Researcher: The target is a two-component system response regulator from Rhodospirillales.

Target sequence: MAEYDLSQIKVLVAEDYAPMRKLLGQILFELNVADFQMVTSGKEAIDFLEEYHADLILVDNIMEPIDGTELTRLVRAGKTPADRNIPIIMVSGETSKDLIINARDAGVNEFLAKPISTRMVYQRFLNIIENPRSFVQTDEFYGPDRRRRQMRFPGLDRRRQGYAYPGPAASAAGAST

Starting binder: DEEFLQLGKRVVKLHANMYGFDADKLKAAFETRFRNHEKKIADEKDPDKRMMKIFKFMFRFIKMIMALAAQ

Modeller: Every structure and outcome here is a computed prediction, not a laboratory measurement.

Researcher: Does Glu3Pro+Phe4Tyr+Phe59Tyr strengthen or weaken the complex?

Modeller: It is predicted to weaken it greatly, so the starting design remains the running best. There, binder Glu3 forms a salt bridge with target Lys22, Phe4 rests against target Lys22 and Gln26, and Phe59 covers a patch including target Phe29, Ala34 and Phe36. The mutant has no reliable placement. Proline removes a charge and each tyrosine adds a hydroxyl to accommodate, but the blame cannot be divided.

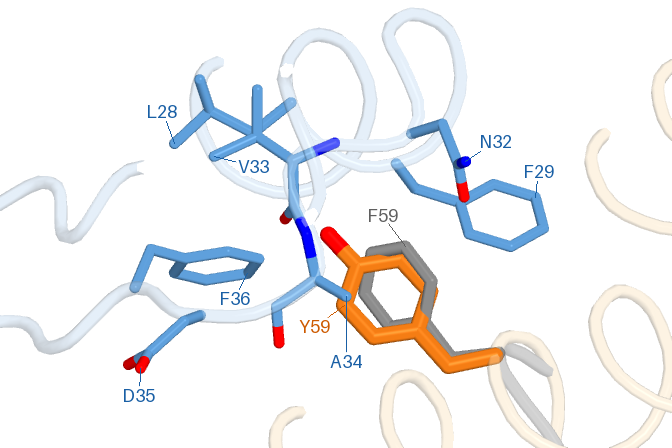
Phe59Tyr laid onto the earlier pose near target Phe29, Ala34 and Phe36, with the old side chain gray, the new one orange and the target's residues blue. Only one of the repeated predictions is pictured each time, with dashes for its possible hydrogen bonds; the text counts only contacts that most of the models share.

Researcher: Good or bad for binding: Phe59Gln?

Modeller: Good, by prediction, and it becomes the running best. On the binder's third helix, Gln59 keeps contact with target Phe29 and Ala34 and adds a hydrogen bond to the backbone of target Val33. Binder Met66 also picks up target Tyr163. Glutamine probably suits this spot because its amide can pair with backbone groups, which a phenyl ring cannot.

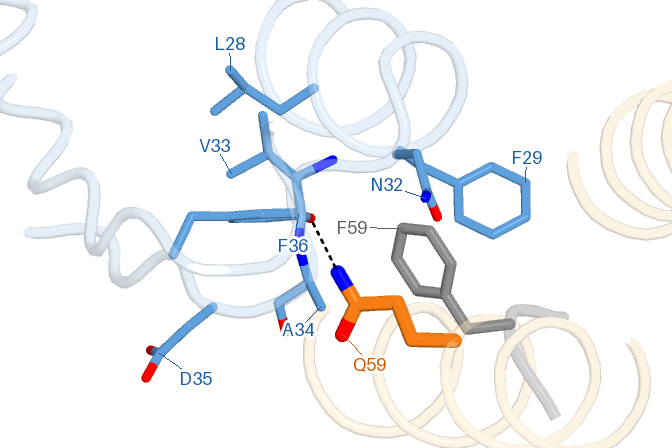
Phe59Gln beside target Phe29, Val33 and Ala34.

Researcher: Before I put Glu3Phe+Ile62His+Ala69Gly on the order sheet, does it hurt binding?

Modeller: Yes, predicted binding suffers badly. Binder Glu3 pairs with target Lys22 and Ile62 leans on target Phe29, while Ala69 has no steady partner. With the mutations, the binder's position becomes uncertain. A lost charge, a more polar neighbour for Phe29 and a helix-loosening glycine could each contribute.

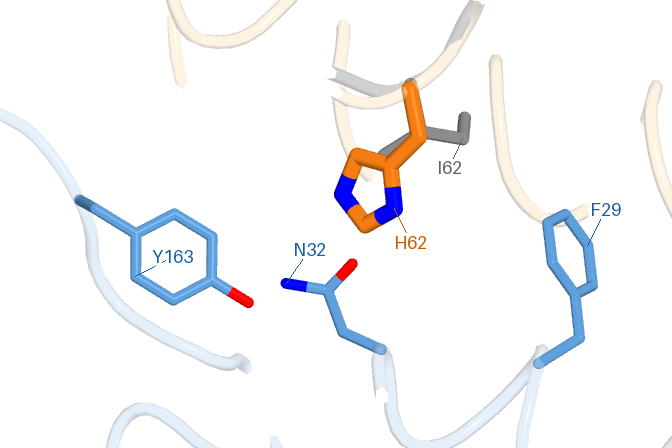
Ile62His laid onto the earlier pose near target Phe29 and Asn32.

Researcher: Could Arg10Leu weaken the interaction?

Modeller: Yes, it likely weakens it a great deal, and no dependable pose emerges. In the running best, binder Arg10, on the first helix, only grazes target Gly174, which hardly explains the loss. It does form a salt bridge with target Glu30 in the starting design, so its charge may matter.

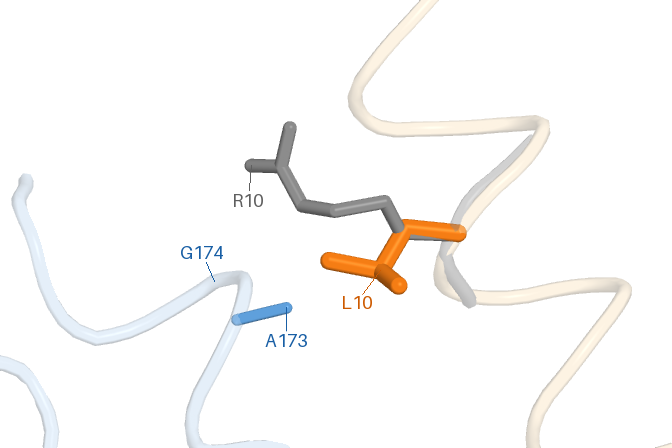
Arg10Leu laid onto the earlier pose near target Ala173 and Gly174.

Researcher: Is Met18Ile predicted to improve on the running best?

Modeller: No, it is a large step backward. Binder Met18 lies against Ala164 and Pro166 in the target's tail, whereas isoleucine merely brushes target Asn32. A stiffer side chain that branches near the backbone may lack methionine's reach.

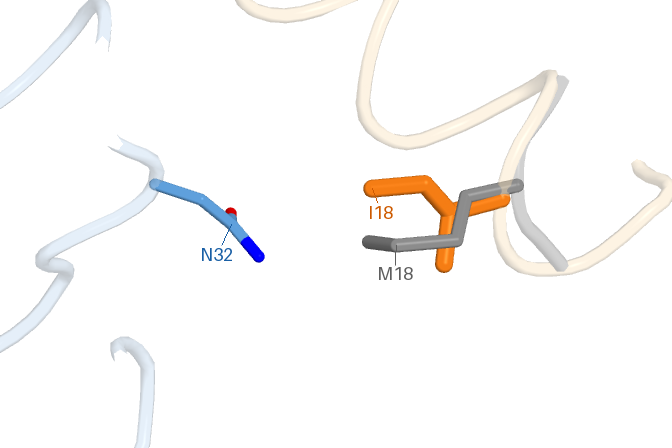
Met18Ile near target Asn32, with the old binder laid onto the new pose.

Researcher: What consequence does Lys13Gln+Leu14Asn+Leu68Lys have for binding?

Modeller: Predicted binding becomes stronger, and all three mutations join Gln59 in the running best. Binder Leu14 only skims target Pro166, but Asn14 hydrogen-bonds to target Asn32. The pose shifts, and binder Met66 leaves target Tyr163. Binder positions 13 and 68 have no steady contact before or after. The pairing of two amides is a plausible explanation, though no mutant isolates it.

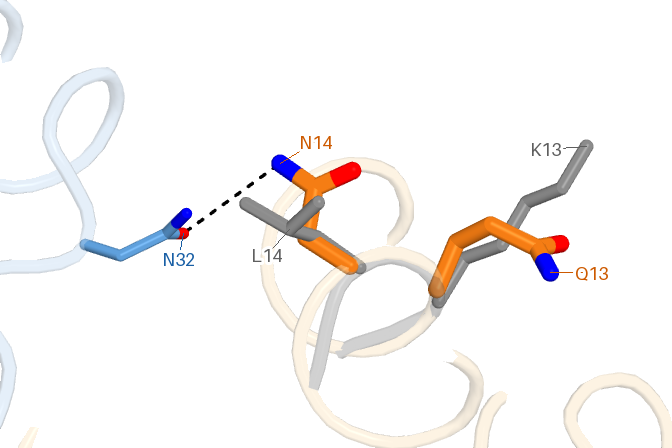
Leu14Asn and Lys13Gln with target Asn32, the old binder laid onto the new pose.

Researcher: Does Phe4Leu+Met18Leu+Lys63Asn strengthen or weaken the complex?

Modeller: It weakens the modelled complex considerably. Binder position 4 trades target Lys22 for Gln26, and position 18 swaps a faint contact with target Asp5 for faint ones with the tail. Binder Lys63 has a salt bridge to target Asp35, while the shorter, neutral asparagine just grazes target Ala34. That lost charge pair is a suspect, but the other mutations may contribute.

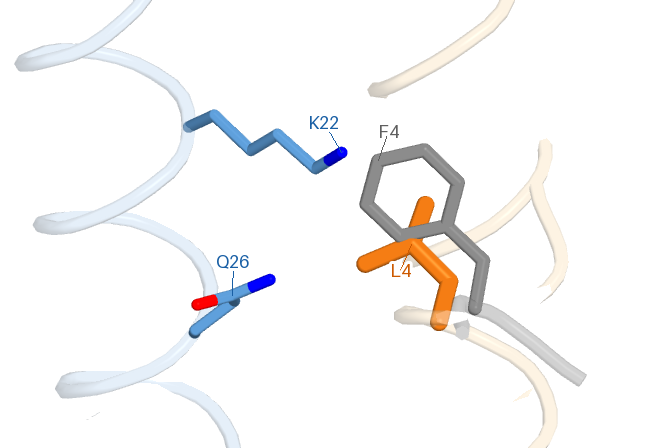
Phe4Leu beside target Lys22 and Gln26.

Researcher: Good or bad for binding: His15Phe?

Modeller: Good, according to the prediction, so Phe15 is carried into the running best. Binder His15 touches target Asn32, and phenylalanine keeps that contact while also reaching target Ser7. The slightly larger ring probably fills the space between these loop residues better, without needing hydrogen-bond partners of its own.

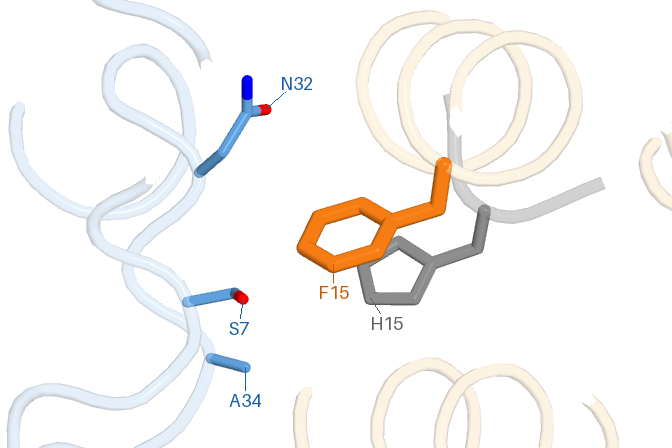
His15Phe among target Ser7, Asn32 and Ala34.

Researcher: Before I order Ile62Trp, does it hurt binding?

Modeller: Yes, computed binding suffers severely. Binder Ile62 touches both Phe29 and Ala34 of the target, but tryptophan keeps only Ala34. Binder Phe15 also loses target Asn32. The double ring seems too bulky here and may push the neighbouring surfaces apart.

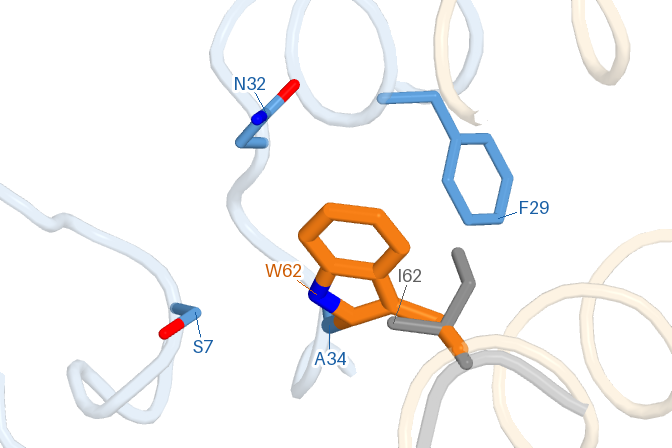
Ile62Trp near target Phe29, Asn32 and Ala34.

Researcher: Could Asp48Ile+Ile62His+Met66Gln weaken the interaction?

Modeller: Yes, it is expected to weaken it sharply, leaving no trustworthy placement. Binder Asp48 forms a salt bridge with target Arg21, Ile62 sits against target Phe29 and Ala34, and Met66 against target Ser7 and Ala34. The mutant removes a charge and makes two nonpolar contacts more polar. Ile62His appears in both this and an earlier poor mutant, but never alone, so its share is unknown.

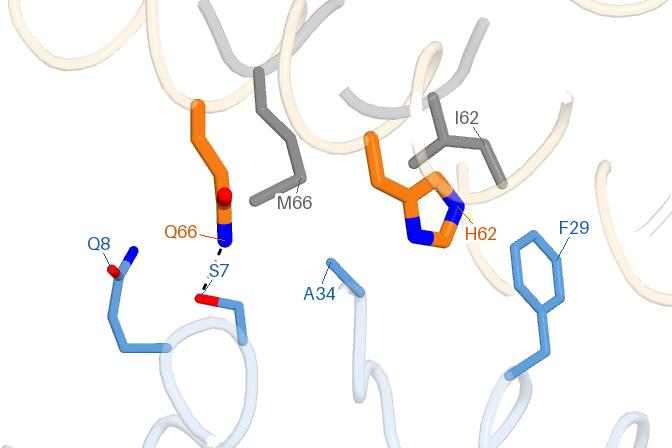
Met66Gln and Ile62His near target Ser7, Phe29 and Ala34.

Researcher: Is Leu7Lys predicted to be an improvement on the running best?

Modeller: No, it is much worse. Binder Leu7 nestles against Gln26, Phe29 and Glu30 on the target's helix, and with lysine the pose becomes unreliable. Nearby Glu30 might seem to invite a positive charge, but the position probably needs a nonpolar side chain to cover Phe29.

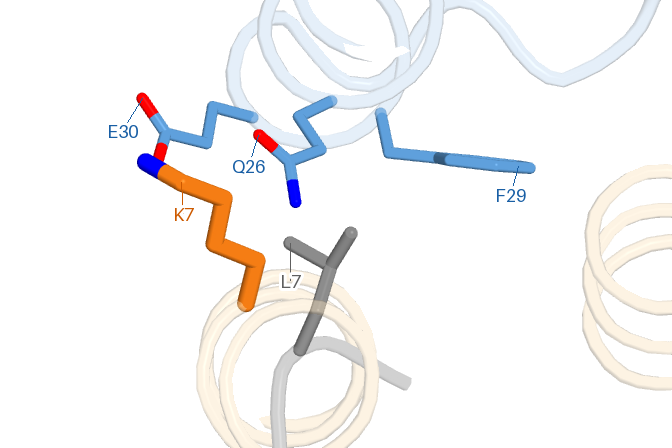
Leu7Lys beside target Gln26, Phe29 and Glu30.

Researcher: What does Tyr19Trp+Lys56Arg+Met58Leu do to binding?

Modeller: Binding becomes far weaker in the prediction. Binder Lys56 hydrogen-bonds to target Gln37, while arginine finds no steady partner despite carrying the same charge. Binder position 58 still touches target Phe29, and position 19, lightly against target Ser7, now brushes target Asp5 too. Binder Met66 loses target Ala34. This mutant cannot tell us which mutation matters most.

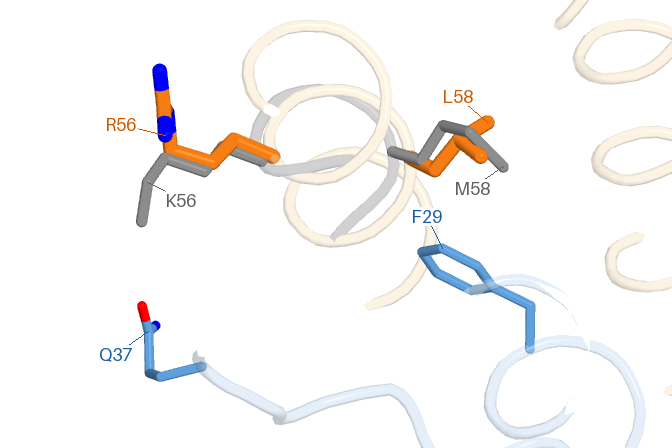
Met58Leu and Lys56Arg with target Phe29 and Gln37.

Researcher: Does Met66Tyr strengthen or weaken the complex?

Modeller: It is predicted to weaken it substantially. Binder Met66 contacts target Ser7 and Ala34, and tyrosine gives up both for target Gln8. Hydrogen bonds appear elsewhere, from binder Tyr19 to target Asp5 and from binder Gln59 to the backbone of target Ala34, yet they do not compensate. A flexible chain probably fits here better than a rigid ring.

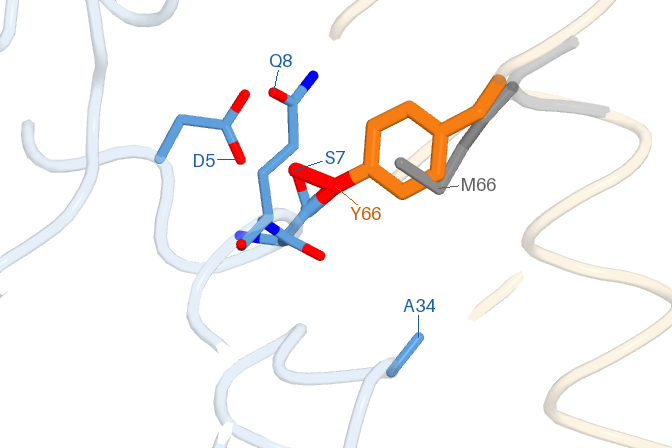
Met66Tyr near target Ser7, Gln8 and Ala34.

Researcher: Good or bad for binding: Met18Lys?

Modeller: Neither, as modelled, so the running best keeps methionine. Binder Met18 only skims target Asp5, while lysine makes a salt bridge with it and a hydrogen bond to target Ser7. At the edge of an interface, such bonds may only repay the cost of displacing water and pinning down a long side chain.

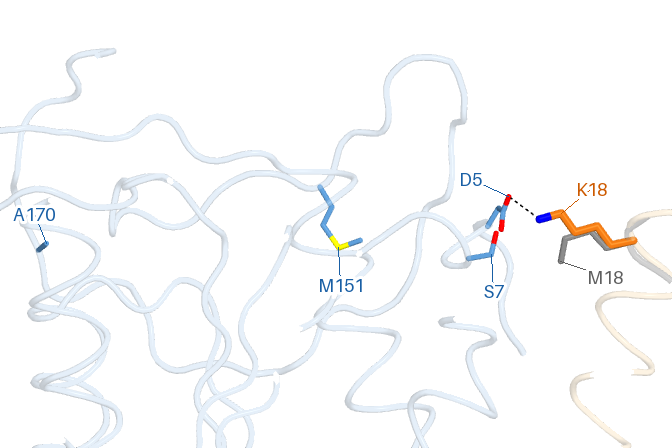
Met18Lys beside target Asp5 and Ser7.

Researcher: Before Met18Val+Tyr19Phe+Asp48Glu goes on the order sheet, does it hurt binding?

Modeller: Yes, predicted binding drops steeply. Binder positions 18 and 19 lose their light contacts with target Asp5 and Ser7. Binder Glu48 keeps the salt bridge to target Arg21 but loses aspartate's contact with target Ala18. Elsewhere, binder Asn14, Met51 and Met66 let go of target Asn32, Arg21 and Ala34, respectively. These modest mutations together seem to disturb the whole fit.

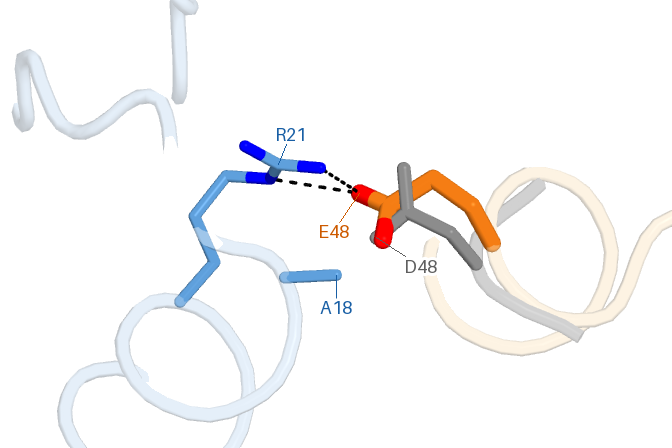
Asp48Glu beside target Ala18 and Arg21.

Researcher: Could Gln59Arg weaken the interaction?

Modeller: Yes, it likely does, with a clear though not drastic predicted loss. In the running best, binder Gln59 touches target Phe29, Ala34 and Phe36 and hydrogen-bonds to the Phe36 backbone. Arginine keeps that bond but loses Ala34, and binder Phe55 loses target Phe36. The site appears to want a hydrogen-bonding group of glutamine's size, with arginine perhaps crowding its neighbour.

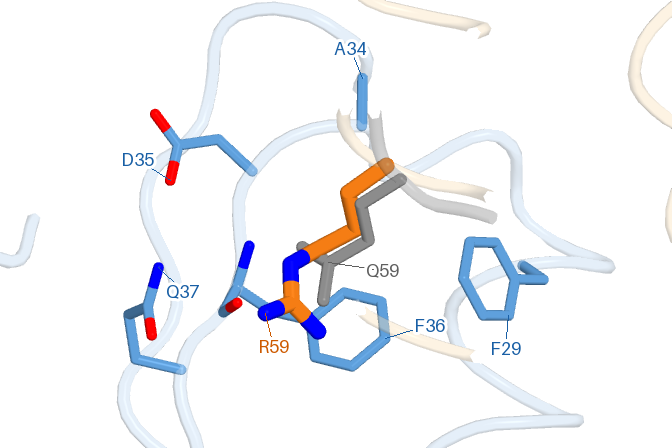
Gln59Arg near target Phe29, Ala34 and Phe36.

Researcher: Is Tyr19Trp alone predicted to improve on the running best?

Modeller: No, it is a big step backward. Binder position 19 exchanges a slight contact with target Ser7 for one with target Asp5, and binder Met66 again loses target Ala34. The larger ring may displace that part of the binder. This mutation could therefore account for the earlier triple mutant's decline, leaving Lys56Arg and Met58Leu unresolved.

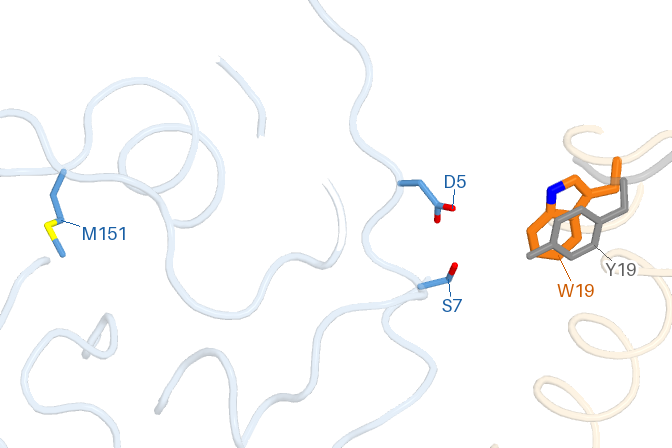
Tyr19Trp near target Asp5 and Ser7.

Researcher: What consequence does Met58Trp have for binding?

Modeller: Modelled binding becomes much weaker. Tryptophan still touches target Phe29, as binder Met58 does, but binder Leu7 and Ile62 both lose that ring, and binder Met66 loses target Ala34. One bulky side chain apparently keeps its own contact at the expense of those around it.

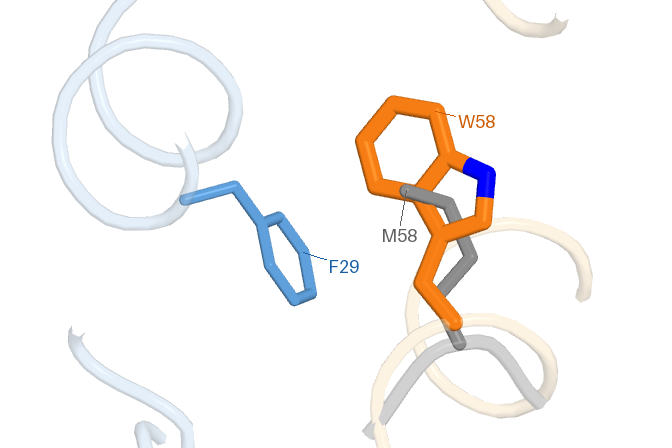
Met58Trp beside target Phe29.

Researcher: Which design comes out best overall?

Modeller: The one carrying Lys13Gln+Leu14Asn+His15Phe+Phe59Gln+Leu68Lys. It is predicted to be far better than the start, with a confidently modelled interface.

Final binder: DEEFLQLGKRVVQNFANMYGFDADKLKAAFETRFRNHEKKIADEKDPDKRMMKIFKFMQRFIKMIMAKAAQ

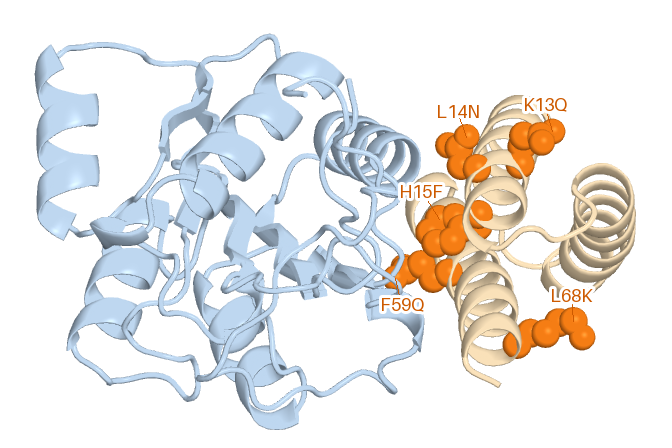
The whole final complex, with the target pale blue, the binder pale orange and the side chains that differ from the start as orange spheres.

Researcher: What does this target want from a binder?

Modeller: The predictions favor a close-fitting, mostly nonpolar surround for target Phe29, supplied by binder Leu7, Val11, Phe55, Met58 and Ile62. Binder Phe4, Met51 and Met52 extend the packing over target Lys22 and Met38, although several of these positions are never varied alone. Beside this core, they favor glutamine at binder position 59 to reach the target's backbone, phenylalanine at 15 against target Ser7 and Asn32, and flexible methionine at 66 against target Ser7 and Ala34. Binder Asn14 bonds to target Asn32, with its benefit seen only in combination.

Around the rim, the favored design pairs binder Glu3, Arg10, Asp48 and Lys63 with target Lys22, Glu30, Arg21 and Asp35, respectively, and binder Lys56 with target Gln37. Binder position 18 accepts long, unbranched methionine or lysine. The predictions argue against tryptophan at binder positions 19, 58 and 62, tyrosine at 66, lysine at 7, leucine at 10, isoleucine at 18 and arginine at 59. A new hydrogen bond or salt bridge does not guarantee a predicted gain, especially when existing packing is lost.